The starting design is an antibody Fv modelled against a YcfA family protein from Bacteria candidate phyla. Its heavy chain lies across the target's strands, while its light chain meets a helix.

Target sequence: MPKIPTLKSREVEHILERAGFVFIRQKGSHRMYIQGMRAVVLPWHTKDLRKGTLSNIIARSGLSVEEFLNLR

Starting design: VH: QVQLVQSGAEVKKPGASVKVSCKASGYTLTKSFINWVRQAPGQGLEWMGWIEPKSGRTNYAQKVQGRVTMTADTSTSTAYMDLRSLRSDDTAVYYCARLLVEYDDDDEENKMVWGQGTTVTVSS VL: DIVMTQTPLSLSVTPGQPASISCKSSQSGDPLIQQFTIYWYLQKPGQPPQLLIYEMSNRASGVPDRFSGSGSGTDFTLKISRVEAEDVGIYYCMQVSQKEDTFGQGTKVEIK

Modelled complex:
């Protein structure tokens, strides 16, 4: 099982967009993305994302950790 | 108020095509995915696919791959589903639907907005 | 292809009593990821479907707290703690995947 690295919001946004998610809006400190019937909410700040937060984003994207990281 | 309004009922013969429209109001079509779902009489729901209106990108269910074309006209806020080579088992109510996502105070709220449905009857 | 199997297909419930609907996915996977793929819909008579539960356990906007979703692995459950007359209709589970979304065959809930 590949380990989840430290990532920032901009890096995750790039991956989501490469996975085919569409940015729909930012509300406060969160950006919302959709693909089909799937939604991902991404905290938007300059610090590293917490590991639990990143893990949940990856899972909600429907990608394996390997697939997600390959879209960096 | 977000609404999806669909075109009216259609009666078709086997081998024909049908094109169902889905007009959006109360939001921008380009920041959405429009899903198409059908329901045969007395049967369950069947997902047919989605379209991303801004890019025209689509994803079709395998069962209808090759017979379906989904398009969108962002200038009229209208999505379309064209199903070709109709068979009697394509008789169904066809729905368009989209996910609405809100996020406020760390609460995520999701709602599906559905069109009213379009009955397509395929008979000899 | 994912197959979602619901049981029972029909359920007759005395008002005020609990109801439970089971949904089983044919696709095995990481349980933590799979939980974010499970949705429940209610289709009331004469209406389009409405979203009831998203991502296994989250109630959609306006859904009463008598509805709850749970599960693990490939087995998922929708519970209604006290069935009311307005809860009649057909309940569908659905699994979202990267390629296709798949509905279960539906469970009809009736009062009696």
């Amino acid at each position: 099982m590949p380990k989840i690295p430290t990532l920032k919001s901009r890096e995750v946004e790039h991956i989501l967009e490469r996975a085919g998610f569409v940015f729909i809006r930012q509300k406060g400190s969160h950006r919302m993305y959709i693909q089909g019937m799937r939604a991902v909410v991404l905290p938007w700040h300059t610090k590293d994302l917490r590991k639990g937060t990143l893990s949940n984003i990856i899972a909600r994207s429907g990608l394996s950790v390997e697939e997600f990281l390959n879209l960096r | 108020q977000v609404q999806l309004v669909q075109s009216g009922a259609e009666v078709k013969k086997p081998g024909a095509s049908v094109k169902v429209s889905c007009k959006a109001s109360g939001y921008t079509l380009t920041k959405s995915f429009i899903n198409w779902v059908r329901q045969a009489p007395g049967q369950g729901l069947e997902w047919m696919g989605w379209i991303e209106p801004k890019s025209g990108r689509t994803n079709y269910a395998q069962k209808v791959q090759g017979r379906v074309t989904m398009t969108a006209d962002t200038s009229t806020s209208t999505a379309y589903m064209d199903l070709r080579s109709l068979r009697s088992d394509d008789t169904a109510v066809y729905y368009c639907a989209r996910l609405l996502v809100e996020y406020d105070d760390d609460d995520e709220e999701n709602k599906m907005v559905w069109g009213q449905g379009t009955t397509v009857t395929v008979s000899s | 292809d994912i197959v979602m199997t619901q049981t029972p297909l029909s359920l007759s419930v005395t008002p005020g009593q609990p109801a439970s609907i089971s949904c089983k996915s044919s696709q095995s996977g990481d349980p933590l990821i799979q939980q974010f793929t499970i949705y429940w819909y209610l289709q009331k008579p004469g209406q389009p479907p409405q979203l009831l539960i998203y991502e296994m356990s989250n109630r959609a906007s306006g859904v009463p707290d008598r509805f709850s979703g749970s599960g693990s692995g490939t087995d998922f459950t929708l519970k209604i703690s006290r069935v009311e007359a307005e809860d009649v209709g057909i309940y569908y589970c659905m699994q979202v995947s990267q390629k296709e979304d798949t509905f279960g065959q539906g469970t009809k809930v009736e009062i009696k």

Numbering is sequential along each chain. Target M37, in a loop, sits among heavy-chain L99 and light-chain M94 and V96. Salt bridges join heavy-chain E102 to target R25 and light-chain E55 to target R60. All structures and binding effects here are computed, and would need experiments to confirm them.

Problem: Heavy-chain R57, in CDR-H2, hydrogen-bonds to the backbone of target G20, and light-chain Y39, in CDR-L1, grazes target M37. What happens with heavy-chain R57E plus light-chain Y39N?

Solution: Predicted binding is much weaker, so the starting design remains the reference, the best design so far. The variant cannot be placed reliably on the target, and either the charge reversal or the lost ring could be responsible.

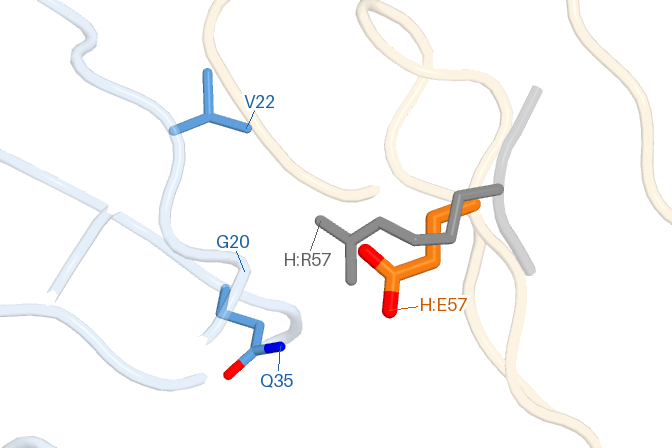
Heavy-chain R57E is overlaid on the earlier pose, with the old side chain gray, the new one orange, and target G20, V22 and Q35 blue. Only one of the repeated predictions is pictured each time, with dashes for its possible hydrogen bonds; only those that persist from model to model count as bonds in the text.

Problem: Heavy-chain W50, in CDR-H2, rests against target G36, and light-chain F36, in CDR-L1, against target A59 and R60. How do heavy-chain W50T and light-chain F36W fare together?

Solution: The pair is predicted to be strongly deleterious, and its binding pose is uncertain. Lost cover over the loop or crowding at the helix might explain this.

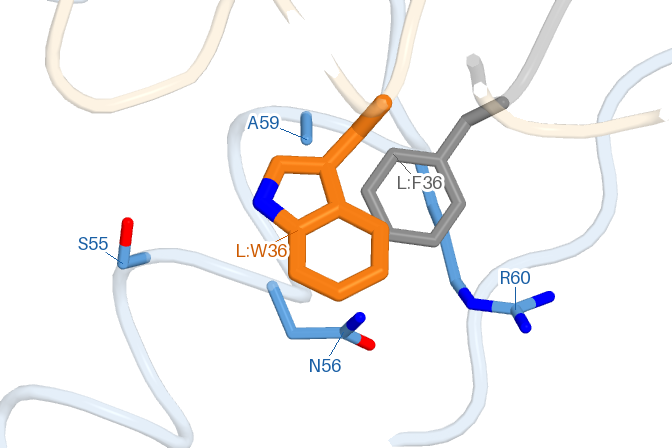
Light-chain F36W is shown with target S55, N56, A59 and R60.

Problem: Light-chain I33, in CDR-L1, touches target A59, while light-chain V96, in CDR-L3, touches target M37 and R38. What follows from I33V with V96D?

Solution: This variant is expected to be a far weaker binder, with no dependable pose. A carboxylate beside the nonpolar methionine is plausibly costly, although the shortened isoleucine may contribute.

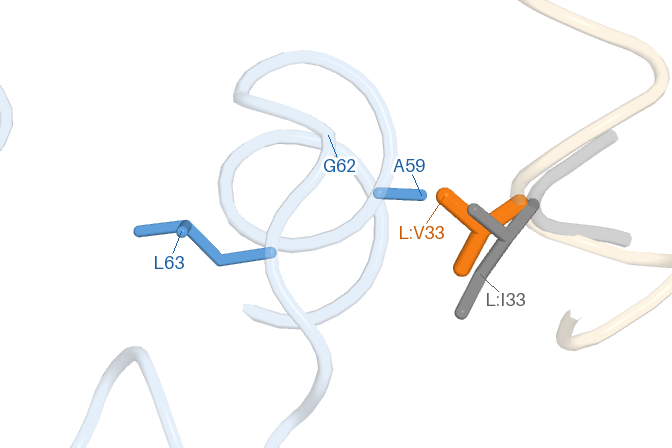
Light-chain I33V is overlaid on the earlier pose near target A59, G62 and L63.

Problem: Suppose the only substitution is heavy-chain R57L, replacing the arginine that reaches target G20. What does a nonpolar side chain do here?

Solution: It is predicted to be highly deleterious, and no clear pose emerges. Leucine's side chain cannot donate a hydrogen bond, but that alone does not establish the cause.

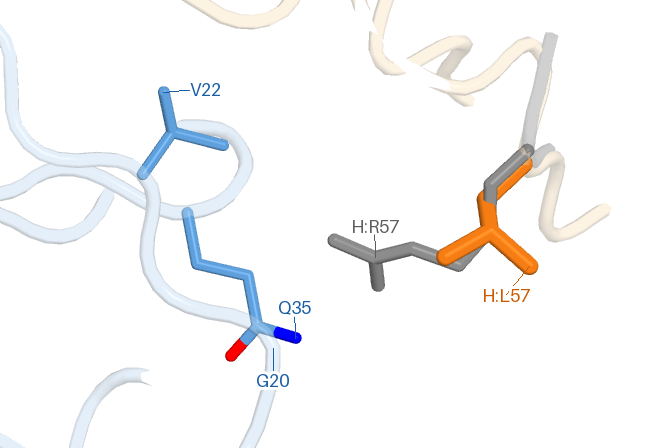
Heavy-chain R57L is superimposed on the earlier pose beside target G20, V22 and Q35.

Problem: Histidine is shorter than arginine but can donate hydrogen bonds. How does heavy-chain R57H do at the same contact with target G20?

Solution: Predicted binding is again much weaker, and the placement is unresolved. Hydrogen-bonding ability by itself seems insufficient.

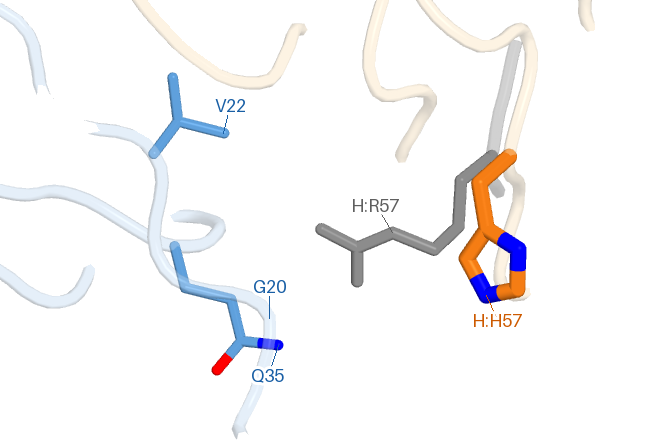
Heavy-chain R57H is laid onto the earlier pose with target G20, V22 and Q35.

Problem: Heavy-chain F33, in CDR-H1, lies against target V22, I34, Q35 and G36, and heavy-chain W50 also meets that glycine. What do F33T and W50H do together?

Solution: The variant is expected to be a much weaker binder and has no trustworthy pose. Shrinking both side chains probably removes useful nonpolar surface, though their effects are not separated.

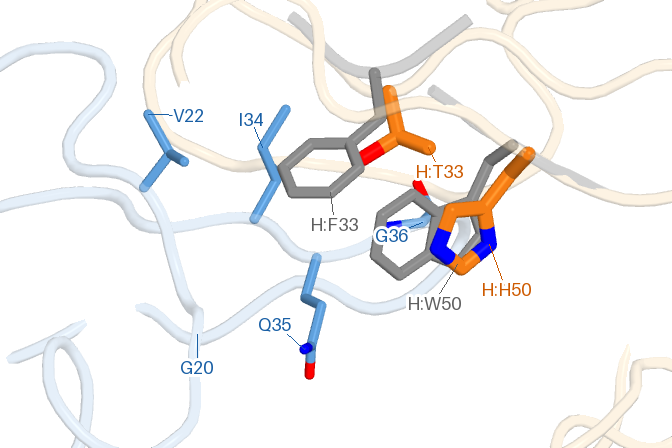
Heavy-chain F33T and W50H are overlaid on the earlier pose near target V22, I34, Q35 and G36.

Problem: Glutamine is flexible, polar and uncharged. What if heavy-chain R57Q replaces the arginine bonded to target G20?

Solution: The substitution is predicted to be beneficial, and this variant becomes the reference. The glutamine makes no lasting target contact, so the arginine's hydrogen bond appears dispensable. The contacts do not explain why glutamine outperforms arginine, leucine and histidine.

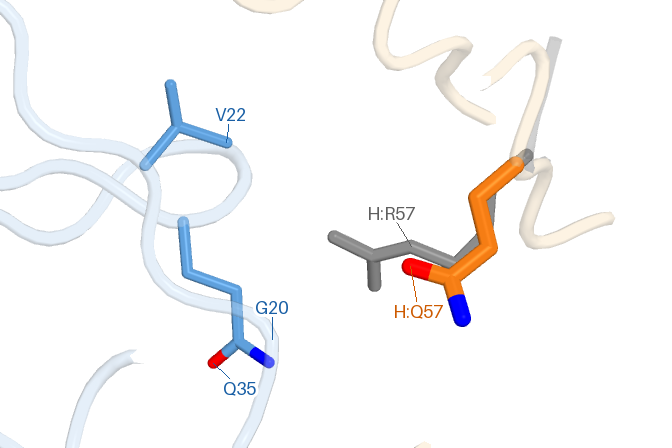
Heavy-chain R57Q appears beside target G20, V22 and Q35.

Problem: Light-chain D30, in CDR-L1, only brushes target S64. What comes of placing an aromatic ring there with D30F?

Solution: Predicted binding is far weaker than for the reference, with no reliable placement. A bulky nonpolar group may suit this polar edge poorly, or may disturb the antibody loop.

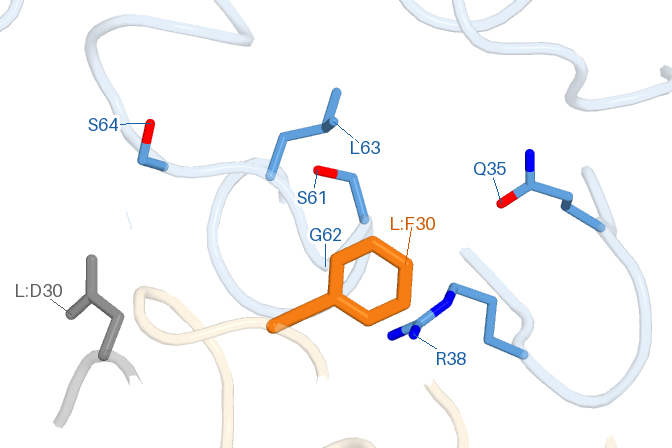
Light-chain D30F is superimposed on the earlier pose near target S61, G62, L63 and S64.

Problem: Heavy-chain Y27, in CDR-H1, has no persistent contact with the target. What is the effect of Y27V?

Solution: It is predicted to be strongly deleterious. Valine makes no persistent contact either, so any cause is presumably indirect, perhaps through loop shape.

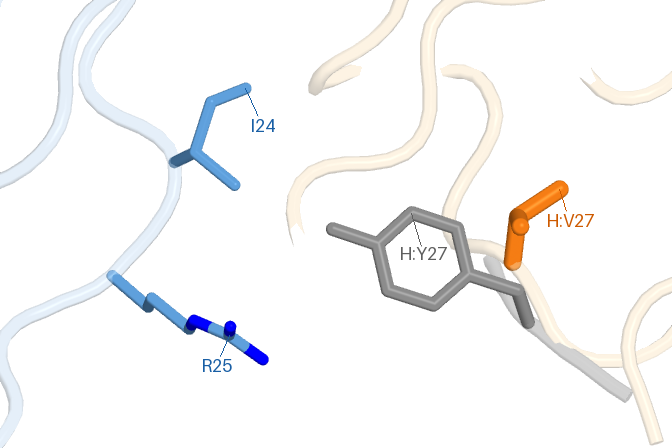
Heavy-chain Y27V is drawn with target I24 and R25.

Problem: What if that same noncontacting tyrosine gives way to a small acidic residue, in heavy-chain Y27D?

Solution: Predicted binding is stronger, and Y27D joins heavy-chain R57Q in the reference. Aspartate also forms no regular target contact. Distant attraction to target R25, or a different loop preference, could distinguish it from valine, but both ideas are conjecture.

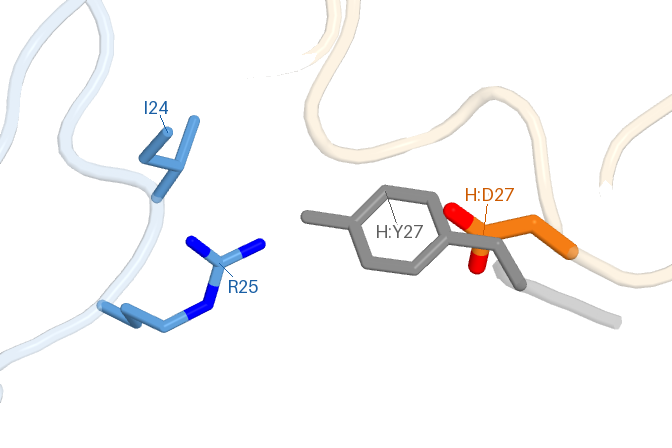
Heavy-chain Y27D is drawn with target I24 and R25.

Problem: Heavy-chain Q57 has no stable target partner, and heavy-chain N110, in CDR-H3, just skims target A39. What happens when Q57R restores the arginine alongside N110W?

Solution: This variant is expected to be a stronger binder, and both substitutions enter the reference. The arginine regains its bond to target G20, and the tryptophan settles against target A39, whose small side chain plausibly leaves room for a broad ring. Neither can be credited alone.

Elsewhere, light-chain Y39 and V96 gain contact with target M37, and light-chain Q98 hydrogen-bonds to the backbone of target G62. Packing is lost between heavy-chain N35 and target M37, heavy-chain V101 and target A39, and light-chain E55 and target R60.

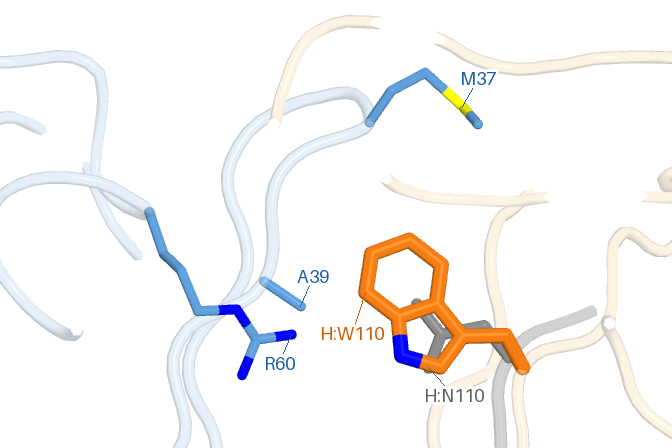
Heavy-chain N110W is shown among target M37, A39 and R60.

Problem: Heavy-chain K31, in CDR-H1, leans on target I24. How does K31R, which keeps the positive charge, compare?

Solution: It is predicted to be neutral, so the reference keeps lysine. Arginine touches target F23 as well as I24, but the added contact apparently brings little.

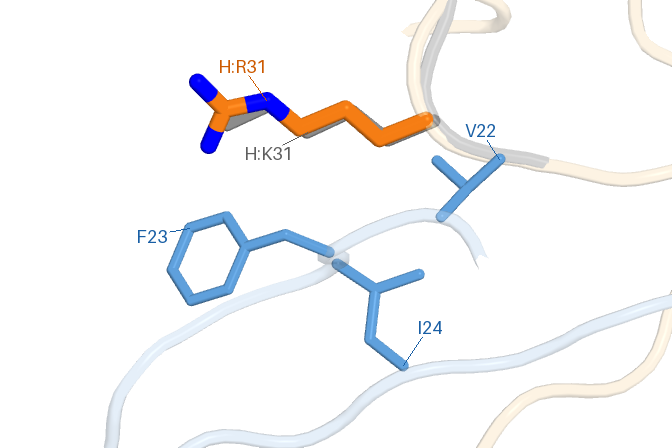
Heavy-chain K31R appears with target V22, F23 and I24.

Problem: In CDR-H3, heavy-chain Y103 hydrogen-bonds to target H30 and nestles against target H30, M32 and V41, while heavy-chain W110 covers target A39. What do Y103R and W110Y do together?

Solution: Predicted binding is much weaker. The new tyrosine still covers target A39, but the arginine finds no steady partner. Heavy-chain N35 and V101 pick up target M37 and M32 respectively, light-chain Y39 and V96 lose target M37, and the bond from light-chain Q98 shifts from the backbone of target G62 to that of S61. Losing the ring at heavy-chain 103 is the likelier cause, though it is not tested alone.

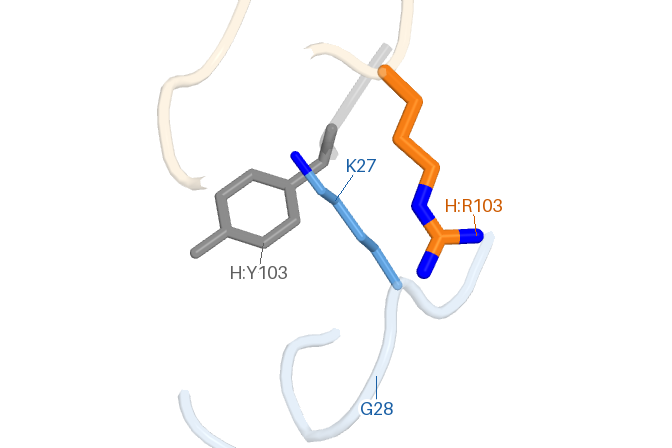
Heavy-chain Y103R is shown near target K27 and G28, with the old binder laid onto the new pose.

Problem: Heavy-chain R57 is bonded to target G20 in the present reference. What does the aromatic substitution R57Y do?

Solution: Predicted binding is about the same, and arginine stays. Tyrosine holds no consistent target contact, again suggesting that the bond is optional.

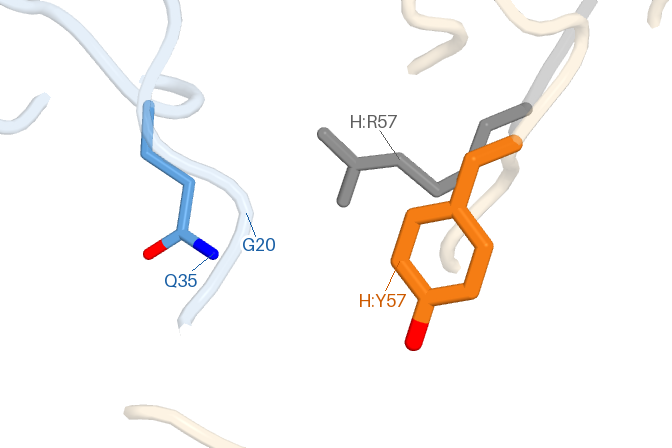
Heavy-chain R57Y is drawn beside target G20 and Q35.

Problem: Heavy-chain W50 lies over target G36. How does W50L, smaller but still nonpolar, fare?

Solution: It is predicted to be neutral and is not carried forward. Leucine scarcely reaches the glycine, and heavy-chain Y103 loses its hydrogen bond to target H30. Neither interaction seems essential in this background.

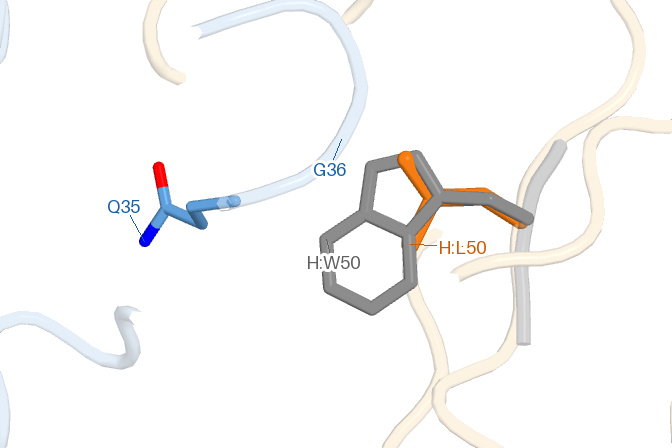
Heavy-chain W50L appears with target Q35 and G36.

Problem: What does heavy-chain R57L, replacing the partner of target G20, do now that the reference carries heavy-chain D27 and W110?

Solution: Here it is predicted to be neutral, and the reference stands. Leucine makes no sustained target contact. Since the same substitution is predicted to be highly deleterious in the starting design, the improved interface may depend less on this position.

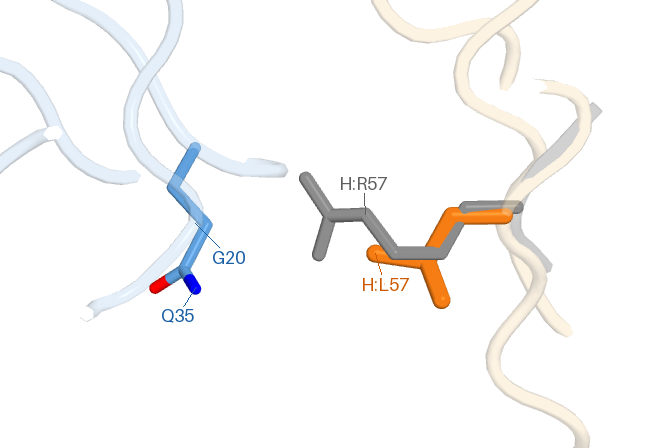
Heavy-chain R57L is shown with target G20 and Q35.

The best design overall carries heavy-chain Y27D and N110W, with heavy-chain 57 back at its original arginine. It is expected to be a much stronger binder than the starting design, and its interface is modelled with confidence.

Final design: VH: QVQLVQSGAEVKKPGASVKVSCKASGDTLTKSFINWVRQAPGQGLEWMGWIEPKSGRTNYAQKVQGRVTMTADTSTSTAYMDLRSLRSDDTAVYYCARLLVEYDDDDEEWKMVWGQGTTVTVSS VL: DIVMTQTPLSLSVTPGQPASISCKSSQSGDPLIQQFTIYWYLQKPGQPPQLLIYEMSNRASGVPDRFSGSGSGTDFTLKISRVEAEDVGIYYCMQVSQKEDTFGQGTKVEIK

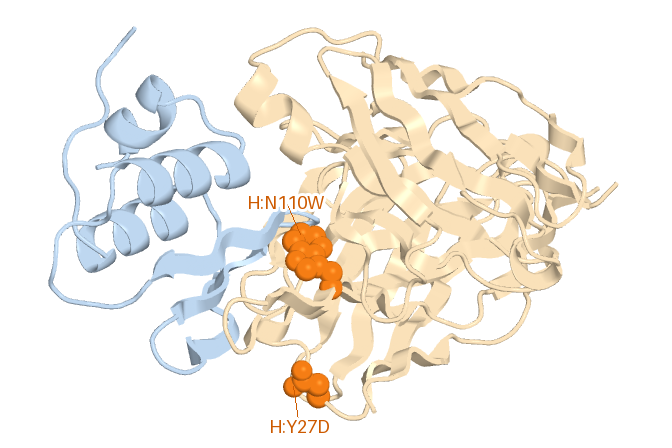
The whole final complex shows the target in pale blue and the binder in pale orange, with side chains that differ from the start as orange spheres.

What, then, does this target want? The predictions favor nonpolar enclosure of target M37, supplied by heavy-chain L99 and M112 and light-chain Y39, M94 and V96. They favor aromatic rings over the strands: heavy-chain F33 at target V22 and I34, heavy-chain Y103 at target H30, M32 and V41, and heavy-chain W110 at target A39. Light-chain I33 and F36 cover the helix at target A59. Where these positions are varied, the evidence comes from paired substitutions, so individual contributions remain uncertain.

Acidic side chains complement the target's arginines in the model, with heavy-chain E102 at target R25, and heavy-chain E108 and light-chain E55 at target R60. Aspartate is also favored at heavy-chain 27, despite lacking a steady contact. In the final background, heavy-chain 31, 50 and 57 tolerate the replacements tried.

The predictions argue against valine at heavy-chain 27 and phenylalanine at light-chain 30 and, more tentatively, against putting charge beside target M37 or removing the rings at heavy-chain 33 and 103.